# Mutating a nanobody against a DUF1573 domain

The target is a DUF1573 domain-containing protein from Kiritimatiellota, possibly just one domain of it. The site is mostly loops, with a little strand, and mixes exposed methionines and a proline with polar and charged side chains. The binder is a 113-residue nanobody. Structures and binding changes alike are computed, not measured.

Target sequence: MMKRMVFLLAALLLPMLGKAVQGYKLVCDAPVYNFGTVDQTAVITNVFILRNEGDLTFPFKYIHTSCGCTKGRLEKRMIGPGEEVKLTAVYKAKNRSGRQKKSLRVIPMDSAEPAIVLYLEGFVNAP

Starting nanobody: DVQLQASGGGSVQAGGSLRLSCVASQNNVDNYTFGWYRQVPGSQRERVALIHGGFTIHAGSVEGRFTISRDNAKNSIYLQMNNLKPEDSAVYYCRAIHEESYWGQGTQVTVSS

Computed backbone of the complex, before any changes:
């Protein structure tokens, strides 16, 4: 019984080593933009307002999009505590049809996980 | 995997300086983010500085006193620590970040008043 408890305590302590606190928190009041119904000639632009509600500066690395039809640009690389910034998202409907939902993942320098995920969604008419 | 070896810690009086070094075991880490973190007993590791492609960021508590830098020829990352204060006493860790995170061994910094 004693040997099993000792091994369990050691196993529980090992996973805690090496963790880091992120310290920033990106939020957006309107993280999904619905562009309605458009034709394939459409180029959709939306500006998302992001705010860092955490205590540490957010260190922006890049935006990962779900397809090459979608691009995103964050206006600053460093977003301080309480600071608001604009993310401009552009979706090109060329050669698309039907229901669309495109993601923009905002990736920090200090994690592989997105700090926030934003969406452009709508319907594209067939030609 | 990237292996990281940190060194340069020690004891110093308040107002003094130290330079931490971190040697990376692999070349071709151009897209990696490197950082210095510190930890006091009972707390989680806190971010002190990051460097990526010449772009740097420092924690507010060390801004103007600490400087992260990188020497690609030596596969080394540095933390120059000036005007040290007792609250800077901690174990310092270097970190490499890409798809996964890799940590170096800690190096103790002790600042006495």
């Amino acid at each position: 019984m004693m040997k099993r408890m000792v091994f369990l305590l050691a196993a529980l302590l090992l996973p805690m080593l090496g963790k880091a606190v992120q310290g920033y928190k990106l939020v957006c009041d309107a993280p999904v933009y619905n562009f309605g119904t458009v034709d394939q000639t459409a180029v959709i632009t939306n500006v998302f307002i992001l705010r860092n509600e955490g205590d540490l500066t957010f260190p922006f690395k890049y935006i990962h999009t779900s397809c090459g039809c979608t691009k995103g640009r964050l206006e600053k690389r460093m977003i301080g505590p309480g600071e608001e910034v604009k993310l401009t998202a552009v979706y090109k409907a060329k050669n698309r049809s039907g229901r669309q939902k495109k993601s923009l993942r905002v990736i920090p320098m200090d994690s592989a996980e997105p700090a926030i995920v934003l969406y452009l969604e709508g319907f594209v008419n067939a030609p | 995997d990237v292996q990281l070896q940190a060194s340069g810690g020690g004891s110093v009086q308040a107002g003094g300086s130290l330079r931490l070094s971190c040697v990376a075991s692999q070349n071709n880490v151009d897209n990696y983010t490197f950082g210095w973190y510190r930890q006091v007993p009972g707390s989680q590791r806190e971010r002190v500085a990051l460097i990526h492609g010449g772009f740097t960021i420092h924690a507010g508590s060390v801004e103007g006193r600490f400087t992260i830098s990188r020497d690609n020829a030596k596969n080394s990352i540095y933390l120059q620590m000036n005007n040290l204060k007792p609250e800077d006493s901690a174990v310092y860790y270097c970190r490499a970040i890409h798809e996964e995170s890799y940590w170096g061994q800690g190096t103790q910094v002790t600042v006495s008043s």

Numbering is sequential along each chain, not by an antibody scheme. Mutations are always in the nanobody, and each step builds on the best design so far, the reference.

## 1. Thr33 to Lys

Thr33, in CDR1, packs against the target's Met109 and hydrogen-bonds to its backbone. Relative to the reference, Lys weakens the predicted association. No reliable pose emerges; a long, charged chain probably cannot replace a short hydroxyl-bearing one here.

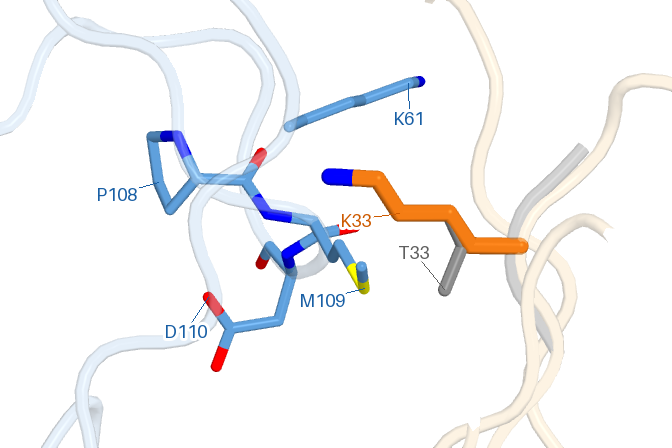
Thr33 to Lys, overlaid on the reference pose near target Lys61, Met109 and Asp110, with the old side chain gray, the new one orange and target residues blue. In every panel, a dashed line is a polar contact in that particular model; the text counts only contacts that most of the models share.

## 2. Thr33 to Val

Val keeps the shape of Thr33 beside target Met109 but lacks its hydroxyl. The mutation likely disfavors complex formation. The pose is again uncertain, and with size unchanged, the missing hydrogen bond is the natural suspect.

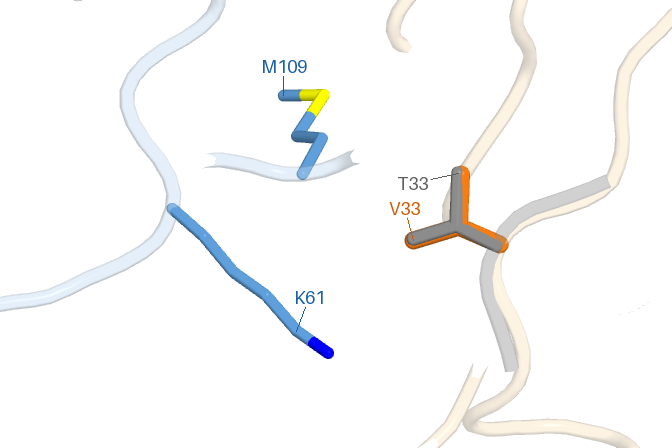
Thr33 to Val, overlaid on the reference pose near target Lys61 and Met109.

## 3. Phe55 to Ala, Thr56 to Met, Arg95 to Asn and Ile97 to Thr

In CDR2, Phe55 lies against target Arg77, Met78 and Met109, while Thr56 grazes Met78. In CDR3, Arg95 hydrogen-bonds to the backbone of target Asp110, and Ile97 packs on that residue. Modeled together, the mutations appear to impair binding. The nanobody cannot be placed with confidence. Several contacting side chains shrink at once, so none can be singled out.

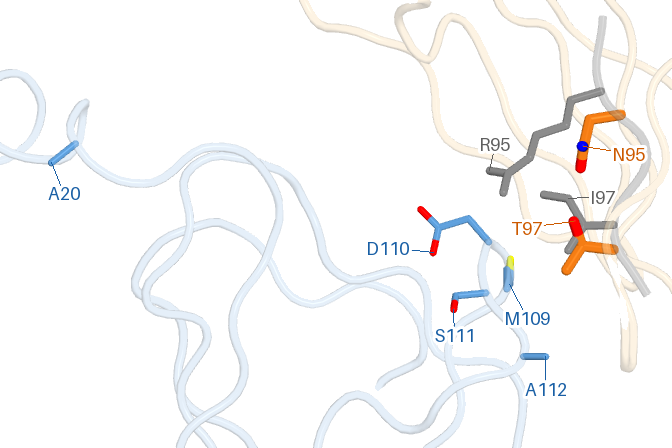
Ile97 to Thr and Arg95 to Asn, near target Met109, Asp110, Ser111 and Ala112.

## 4. Phe55 to Gln

Here only Phe55 changes, giving up its ring against target Arg77, Met78 and Met109. In silico, affinity declines relative to the reference. The docking is unreliable, but a polar amide seems a poor partner for methionines and the aliphatic stem of an arginine.

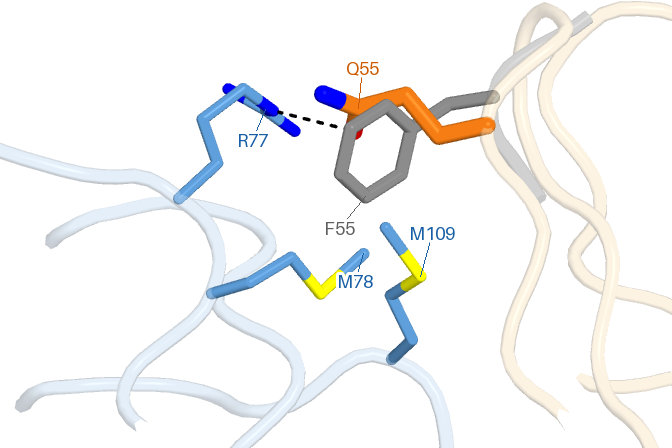
Phe55 to Gln, beside target Arg77, Met78 and Met109.

## 5. Ile97 to Lys

Ile97 rests on target Asp110, and Lys puts a positive charge near that acid. Engineered into the reference, the mutation loosens predicted binding. No convincing pose results. Compact packing may matter more here than a possible salt bridge.

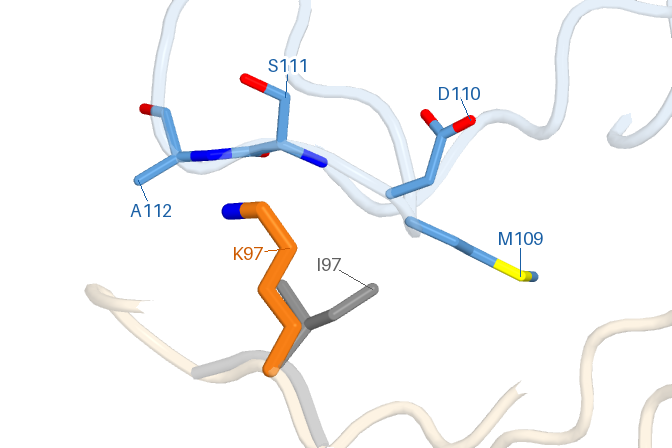
Ile97 to Lys, overlaid on the reference pose near target Asp110 and Ser111.

## 6. Asn28 to Ile

Asn28, in CDR1, has no steady contact with the target. The variant's predicted binding parallels the reference. Ile makes no steady contact either, which would explain the indifference, although nanobody Ile57 stops packing on target Thr57. The starting design remains the reference.

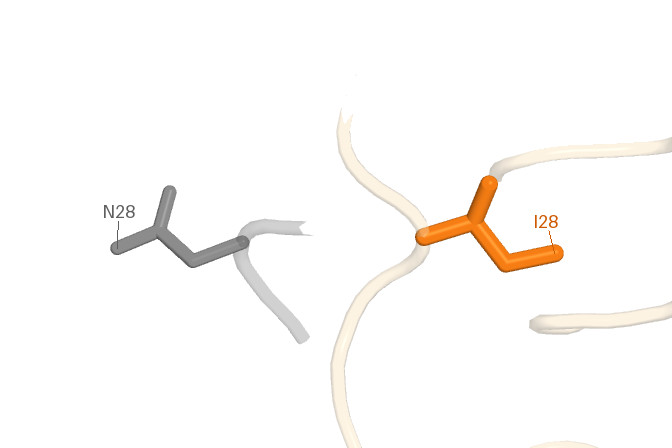
Asn28 to Ile, with the old binder overlaid on the new pose and no target residue close enough to draw.

## 7. His52 to Trp

His52, in CDR2, packs against target Met109. Relative to the reference, Trp strengthens the predicted association. The indole keeps Met109 and also reaches target Lys61, probably because the broader ring can span both long side chains. This variant becomes the reference.

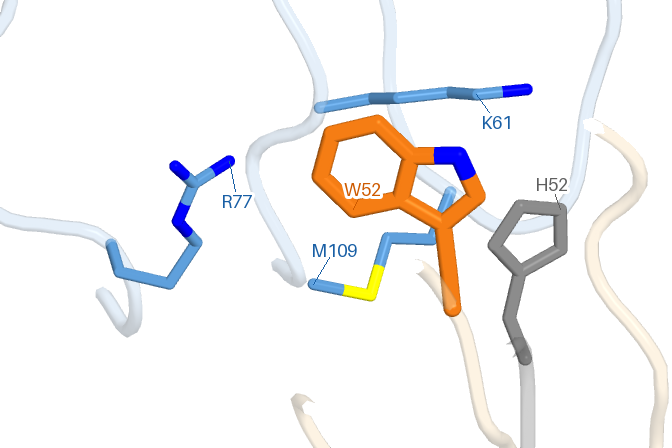
His52 to Trp, among target Lys61, Arg77 and Met109.

## 8. Leu50 to Gly

Leu50, in CDR2, sits against target Pro59 and Asp110. Removing its side chain likely disfavors complex formation, and strongly. There is no dependable pose; Gly presumably leaves a hollow in the interface and may also loosen the nanobody's strand.

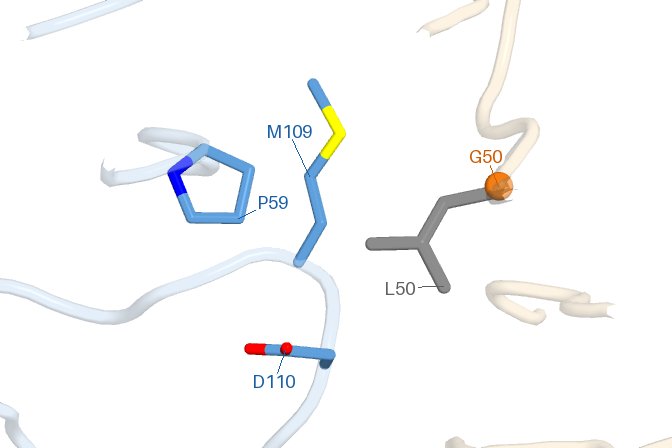
Leu50 to Gly, overlaid on the reference pose near target Pro59, Met109 and Asp110.

## 9. Leu50 to His, Thr56 to Ala, Ile97 to Ala and Glu99 to Thr

Leu50 packs on target Pro59 and Asp110, and Ile97 on Asp110; Thr56 and Glu99 only brush target Met78 and Ala112, respectively. The set appears to impair modeled binding severely. The complex is left ill-defined. Losing both aliphatic contacts with Asp110 is a plausible cause, though nothing here isolates it.

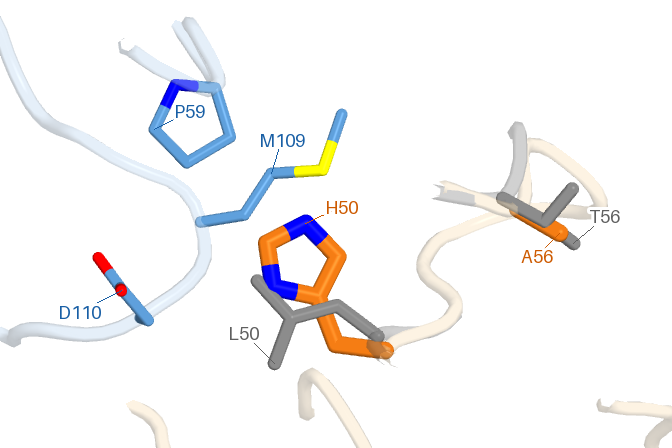
Leu50 to His and Thr56 to Ala, overlaid on the reference pose near target Pro59, Met109 and Asp110.

## 10. Ile57 to Phe

Nanobody Ile57, in CDR2, packs against target Thr57 and Met78. In silico, affinity improves greatly with Phe. The ring keeps the same partners, and nanobody Leu50 now also packs on target Met109. Aromatic rings pair well with methionine, and this one may seat the whole CDR2 face more snugly. Phe57 joins Trp52 in the reference.

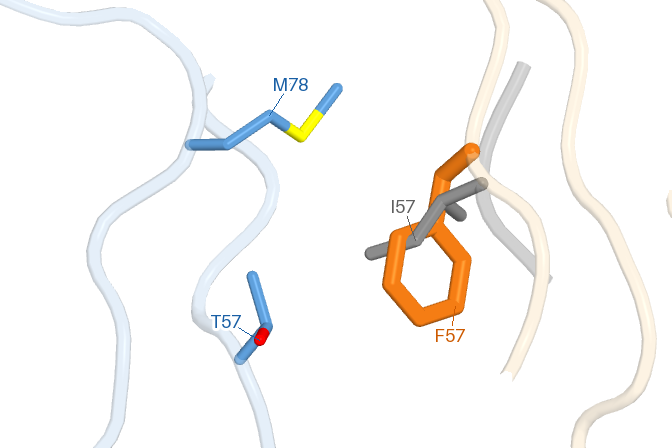
Ile57 to Phe, against target Thr57 and Met78.

## 11. His98 to Asn

His98, in CDR3, only skims target Lys61 and Ala112. Engineered into the reference, Asn loosens predicted binding. It still skims Ala112 but no longer Lys61, and nanobody Asn31 loses its backbone hydrogen bond to Lys61. The histidine may help hold that edge of the interface in place.

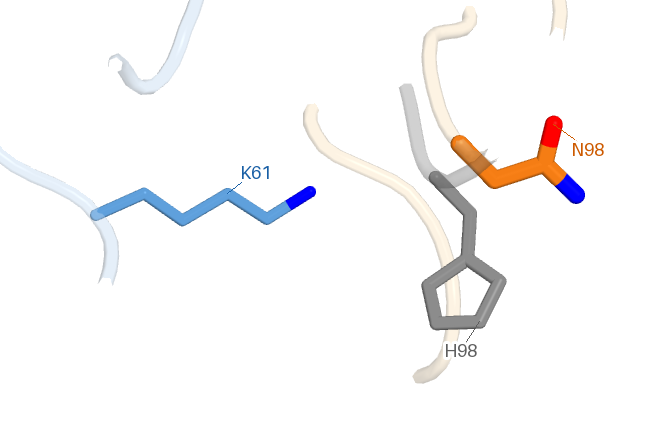
His98 to Asn, near target Lys61.

## 12. Thr33 to Ile

Thr33 still packs on target Met109 and bonds to its backbone; Ile offers more hydrophobic surface and no hydroxyl. The variant's predicted binding falls far short of the reference. Its placement is uncertain. Like Lys and Val, Ile cannot reproduce the short hydroxyl bond, which probably explains all three results.

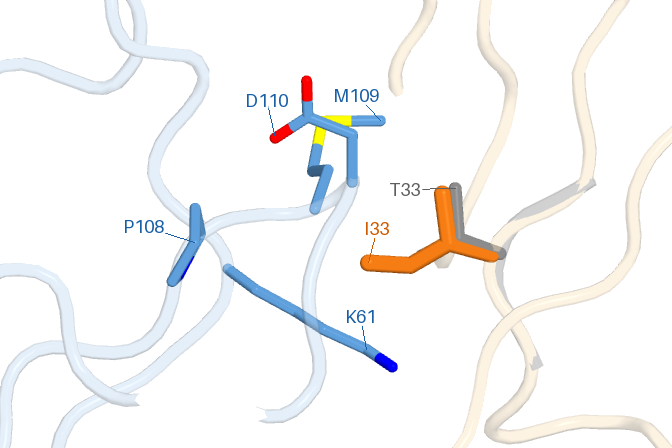
Thr33 to Ile, overlaid on the reference pose near target Lys61, Met109 and Asp110.

## 13. Phe55 to Glu

Phe55 now packs only on target Arg77, with which Glu could in principle pair. Relative to the reference, the mutation greatly weakens the predicted association. No trustworthy pose forms. Taken with Gln, this suggests the position needs nonpolar surface more than a complementary charge.

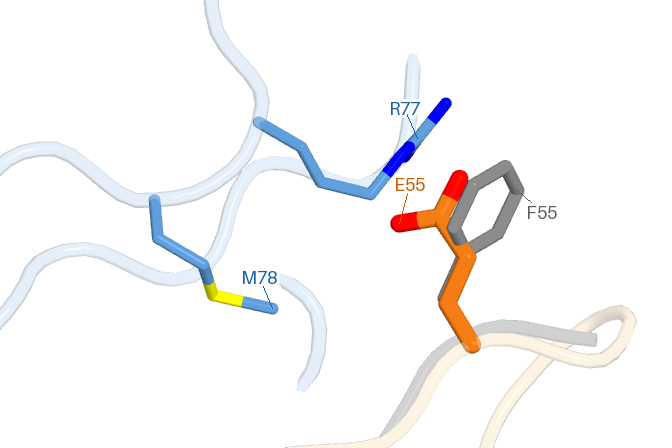
Phe55 to Glu, overlaid on the reference pose near target Arg77 and Met78.

## 14. Thr33 to Val, Trp52 to His, Phe55 to Ile and His98 to Asn

On the target, Thr33 bonds to Met109, Trp52 packs on Lys61 and Met109, Phe55 lies on Arg77, and His98 skims Lys61 and Ala112. The combination likely disfavors complex formation by a wide margin. The pose is unresolved. Val33, His52 and Asn98 have each been the weaker option in single comparisons, so this says little about Ile55.

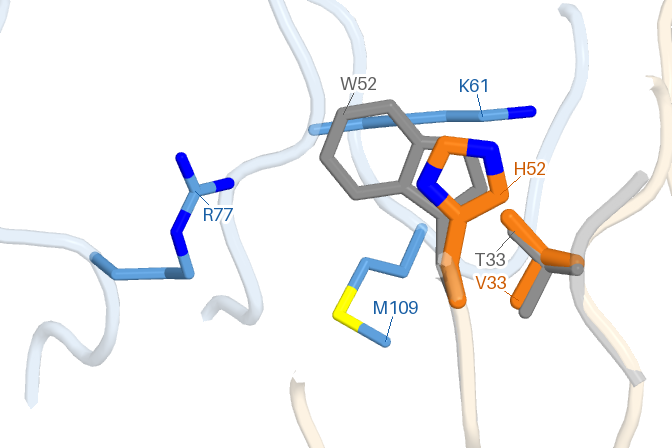
Trp52 to His and Thr33 to Val, overlaid on the reference pose near target Lys61, Arg77 and Met109.

## 15. Asn31 to Leu, Tyr32 to Phe, Leu50 to Gly and Glu99 to Pro

Asn31 makes a backbone hydrogen bond to target Lys61, which Tyr32 grazes. Leu50 packs on target Pro59, Met109 and Asp110, and Glu99 brushes Ala112. Modeled together, the changes appear to impair binding badly. No credible complex emerges. Gly50 was very costly alone and could account for this, leaving the others unjudged.

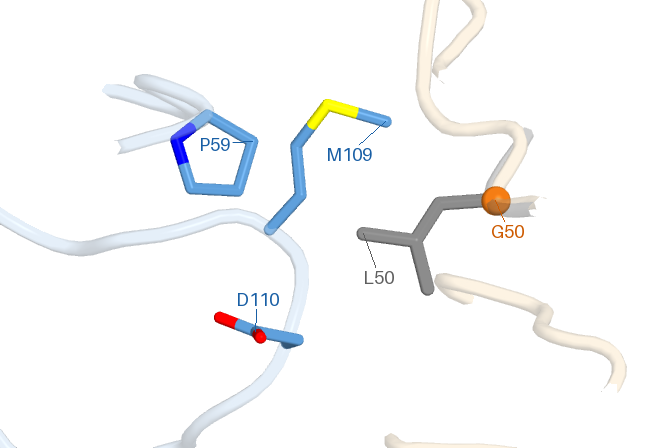
Leu50 to Gly, overlaid on the reference pose near target Pro59, Met109 and Asp110.

## 16. Val29 to Phe, Tyr32 to Lys, Phe55 to Ile and Thr56 to Ile

Val29 has no steady target contact. Tyr32 and Thr56 lightly touch target Lys61 and Met78, respectively, and Phe55 packs on Arg77. In silico, the variant's affinity improves over the reference. Ile55 packs on both Arg77 and Met109, Ile56 still just touches Met78, and neither Phe29 nor Lys32 engages steadily. Ile55 fits the apparent nonpolar preference, but the gain belongs to the set, and all four mutations are carried forward.

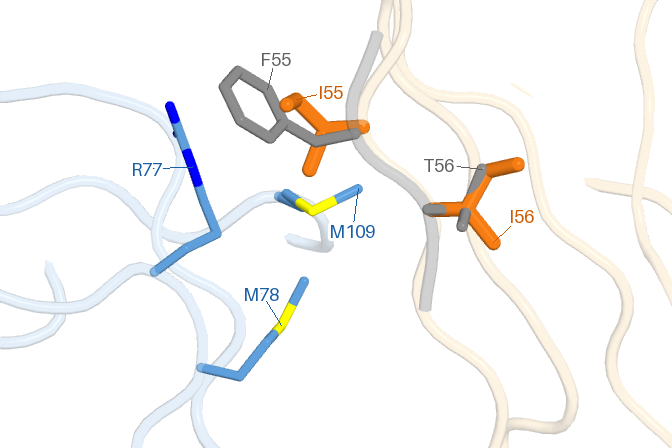
Phe55 to Ile and Thr56 to Ile, near target Arg77, Met78 and Met109.

## 17. Ile51 to Arg, Phe57 to Trp, Arg95 to His and His98 to Lys

Ile51 and His98 graze target Met109 and Ala112, respectively. Phe57 packs on target Thr57 and Met78, and Arg95 bonds to the Asp110 backbone. Engineered into the reference, these mutations sharply loosen predicted binding. Arg51 and Lys98 keep the glancing contacts, but Trp57 retains only Met78, and His95, probably too short, has no steady partner. Either loss could contribute.

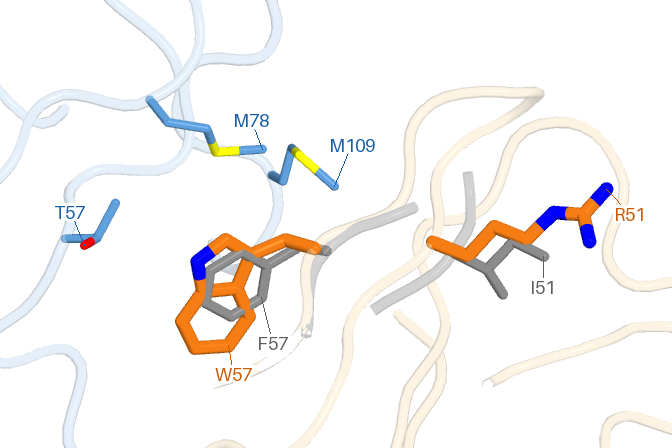
Phe57 to Trp and Ile51 to Arg, with the old binder overlaid on the new pose near target Thr57, Met78 and Met109.

## 18. Glu100 to Pro

Glu100, in CDR3, makes no steady contact with the target. The variant's predicted binding is far below that of the reference. Pro makes no steady contact either, yet nanobody Arg95 loses its bond to the target's Asp110 backbone, and Ile97 comes off target Ser111. Proline's constrained backbone probably reshapes the loop that presents them.

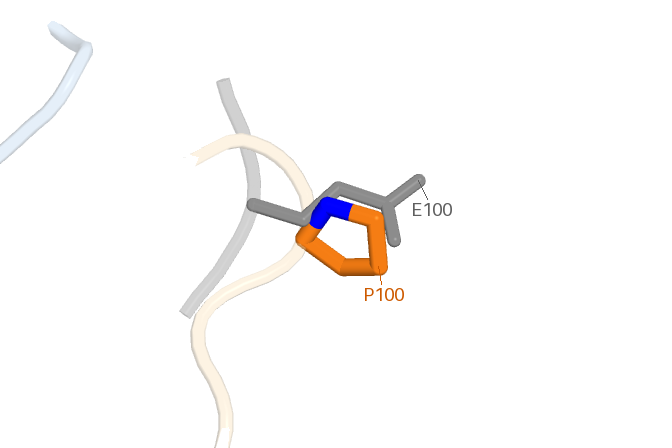
Glu100 to Pro, with no target residue close enough to draw.

## 19. Phe57 to Ile

Nanobody Phe57 lies on target Thr57 and Met78, and Ile restores the starting residue. Relative to the reference, this greatly weakens the predicted association. Ile keeps Met78 but trades Thr57 for target Pro59, and Arg95 again loses its bond to Asp110. Mirroring step 10, this suggests the ring helps set the nanobody's overall seating.

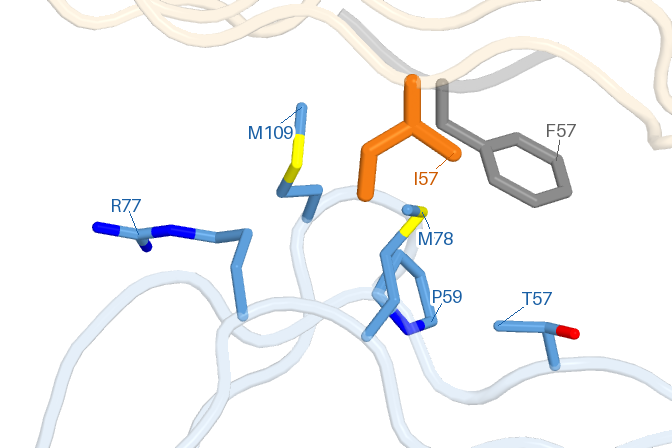
Phe57 to Ile, near target Thr57, Pro59 and Met78.

## The resulting design

The best design comes from step 16 and carries Val29 to Phe, Tyr32 to Lys, His52 to Trp, Phe55 to Ile, Thr56 to Ile and Ile57 to Phe. Its modeled interface is confident, and its predicted binding is far better than at the start.

Final nanobody: DVQLQASGGGSVQAGGSLRLSCVASQNNFDNKTFGWYRQVPGSQRERVALIWGGIIFHAGSVEGRFTISRDNAKNSIYLQMNNLKPEDSAVYYCRAIHEESYWGQGTQVTVSS

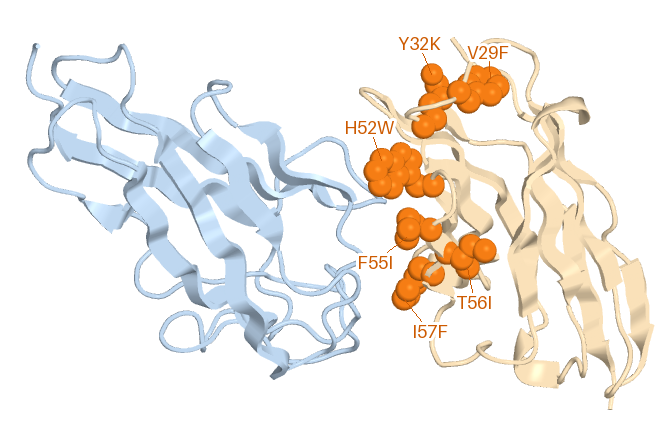
The final complex, with the target pale blue, the nanobody pale orange and the side chains that differ from the start as orange spheres.

## What this target wants

The predictions favor a nonpolar CDR2 face. Phe57 on target Thr57 and Met78 has the strongest support, followed by Trp52 on target Lys61. Leu50 covers target Pro59, Met109 and Asp110. Position 55, against target Arg77 and Met109, takes a hydrophobic residue such as Ile or Phe.

They also favor keeping the hydrogen bonds to the target's backbone: Thr33 to Met109, and Arg95 to Asp110, though Arg95 is never changed alone. Framework Arg47, never mutated, bonds to the backbone of target Thr57 and forms a salt bridge with Asp110. Ile97 supplies compact packing on target Asp110 and Ser111.

The predictions argue against replacing Thr33, removing the Leu50 side chain, returning to Ile at 57, or placing Gln or Glu at 55 or Lys at 97, even with an opposite charge nearby. Asn98 and Pro100 are also disfavored, so CDR3 needs care even where it hardly meets the target.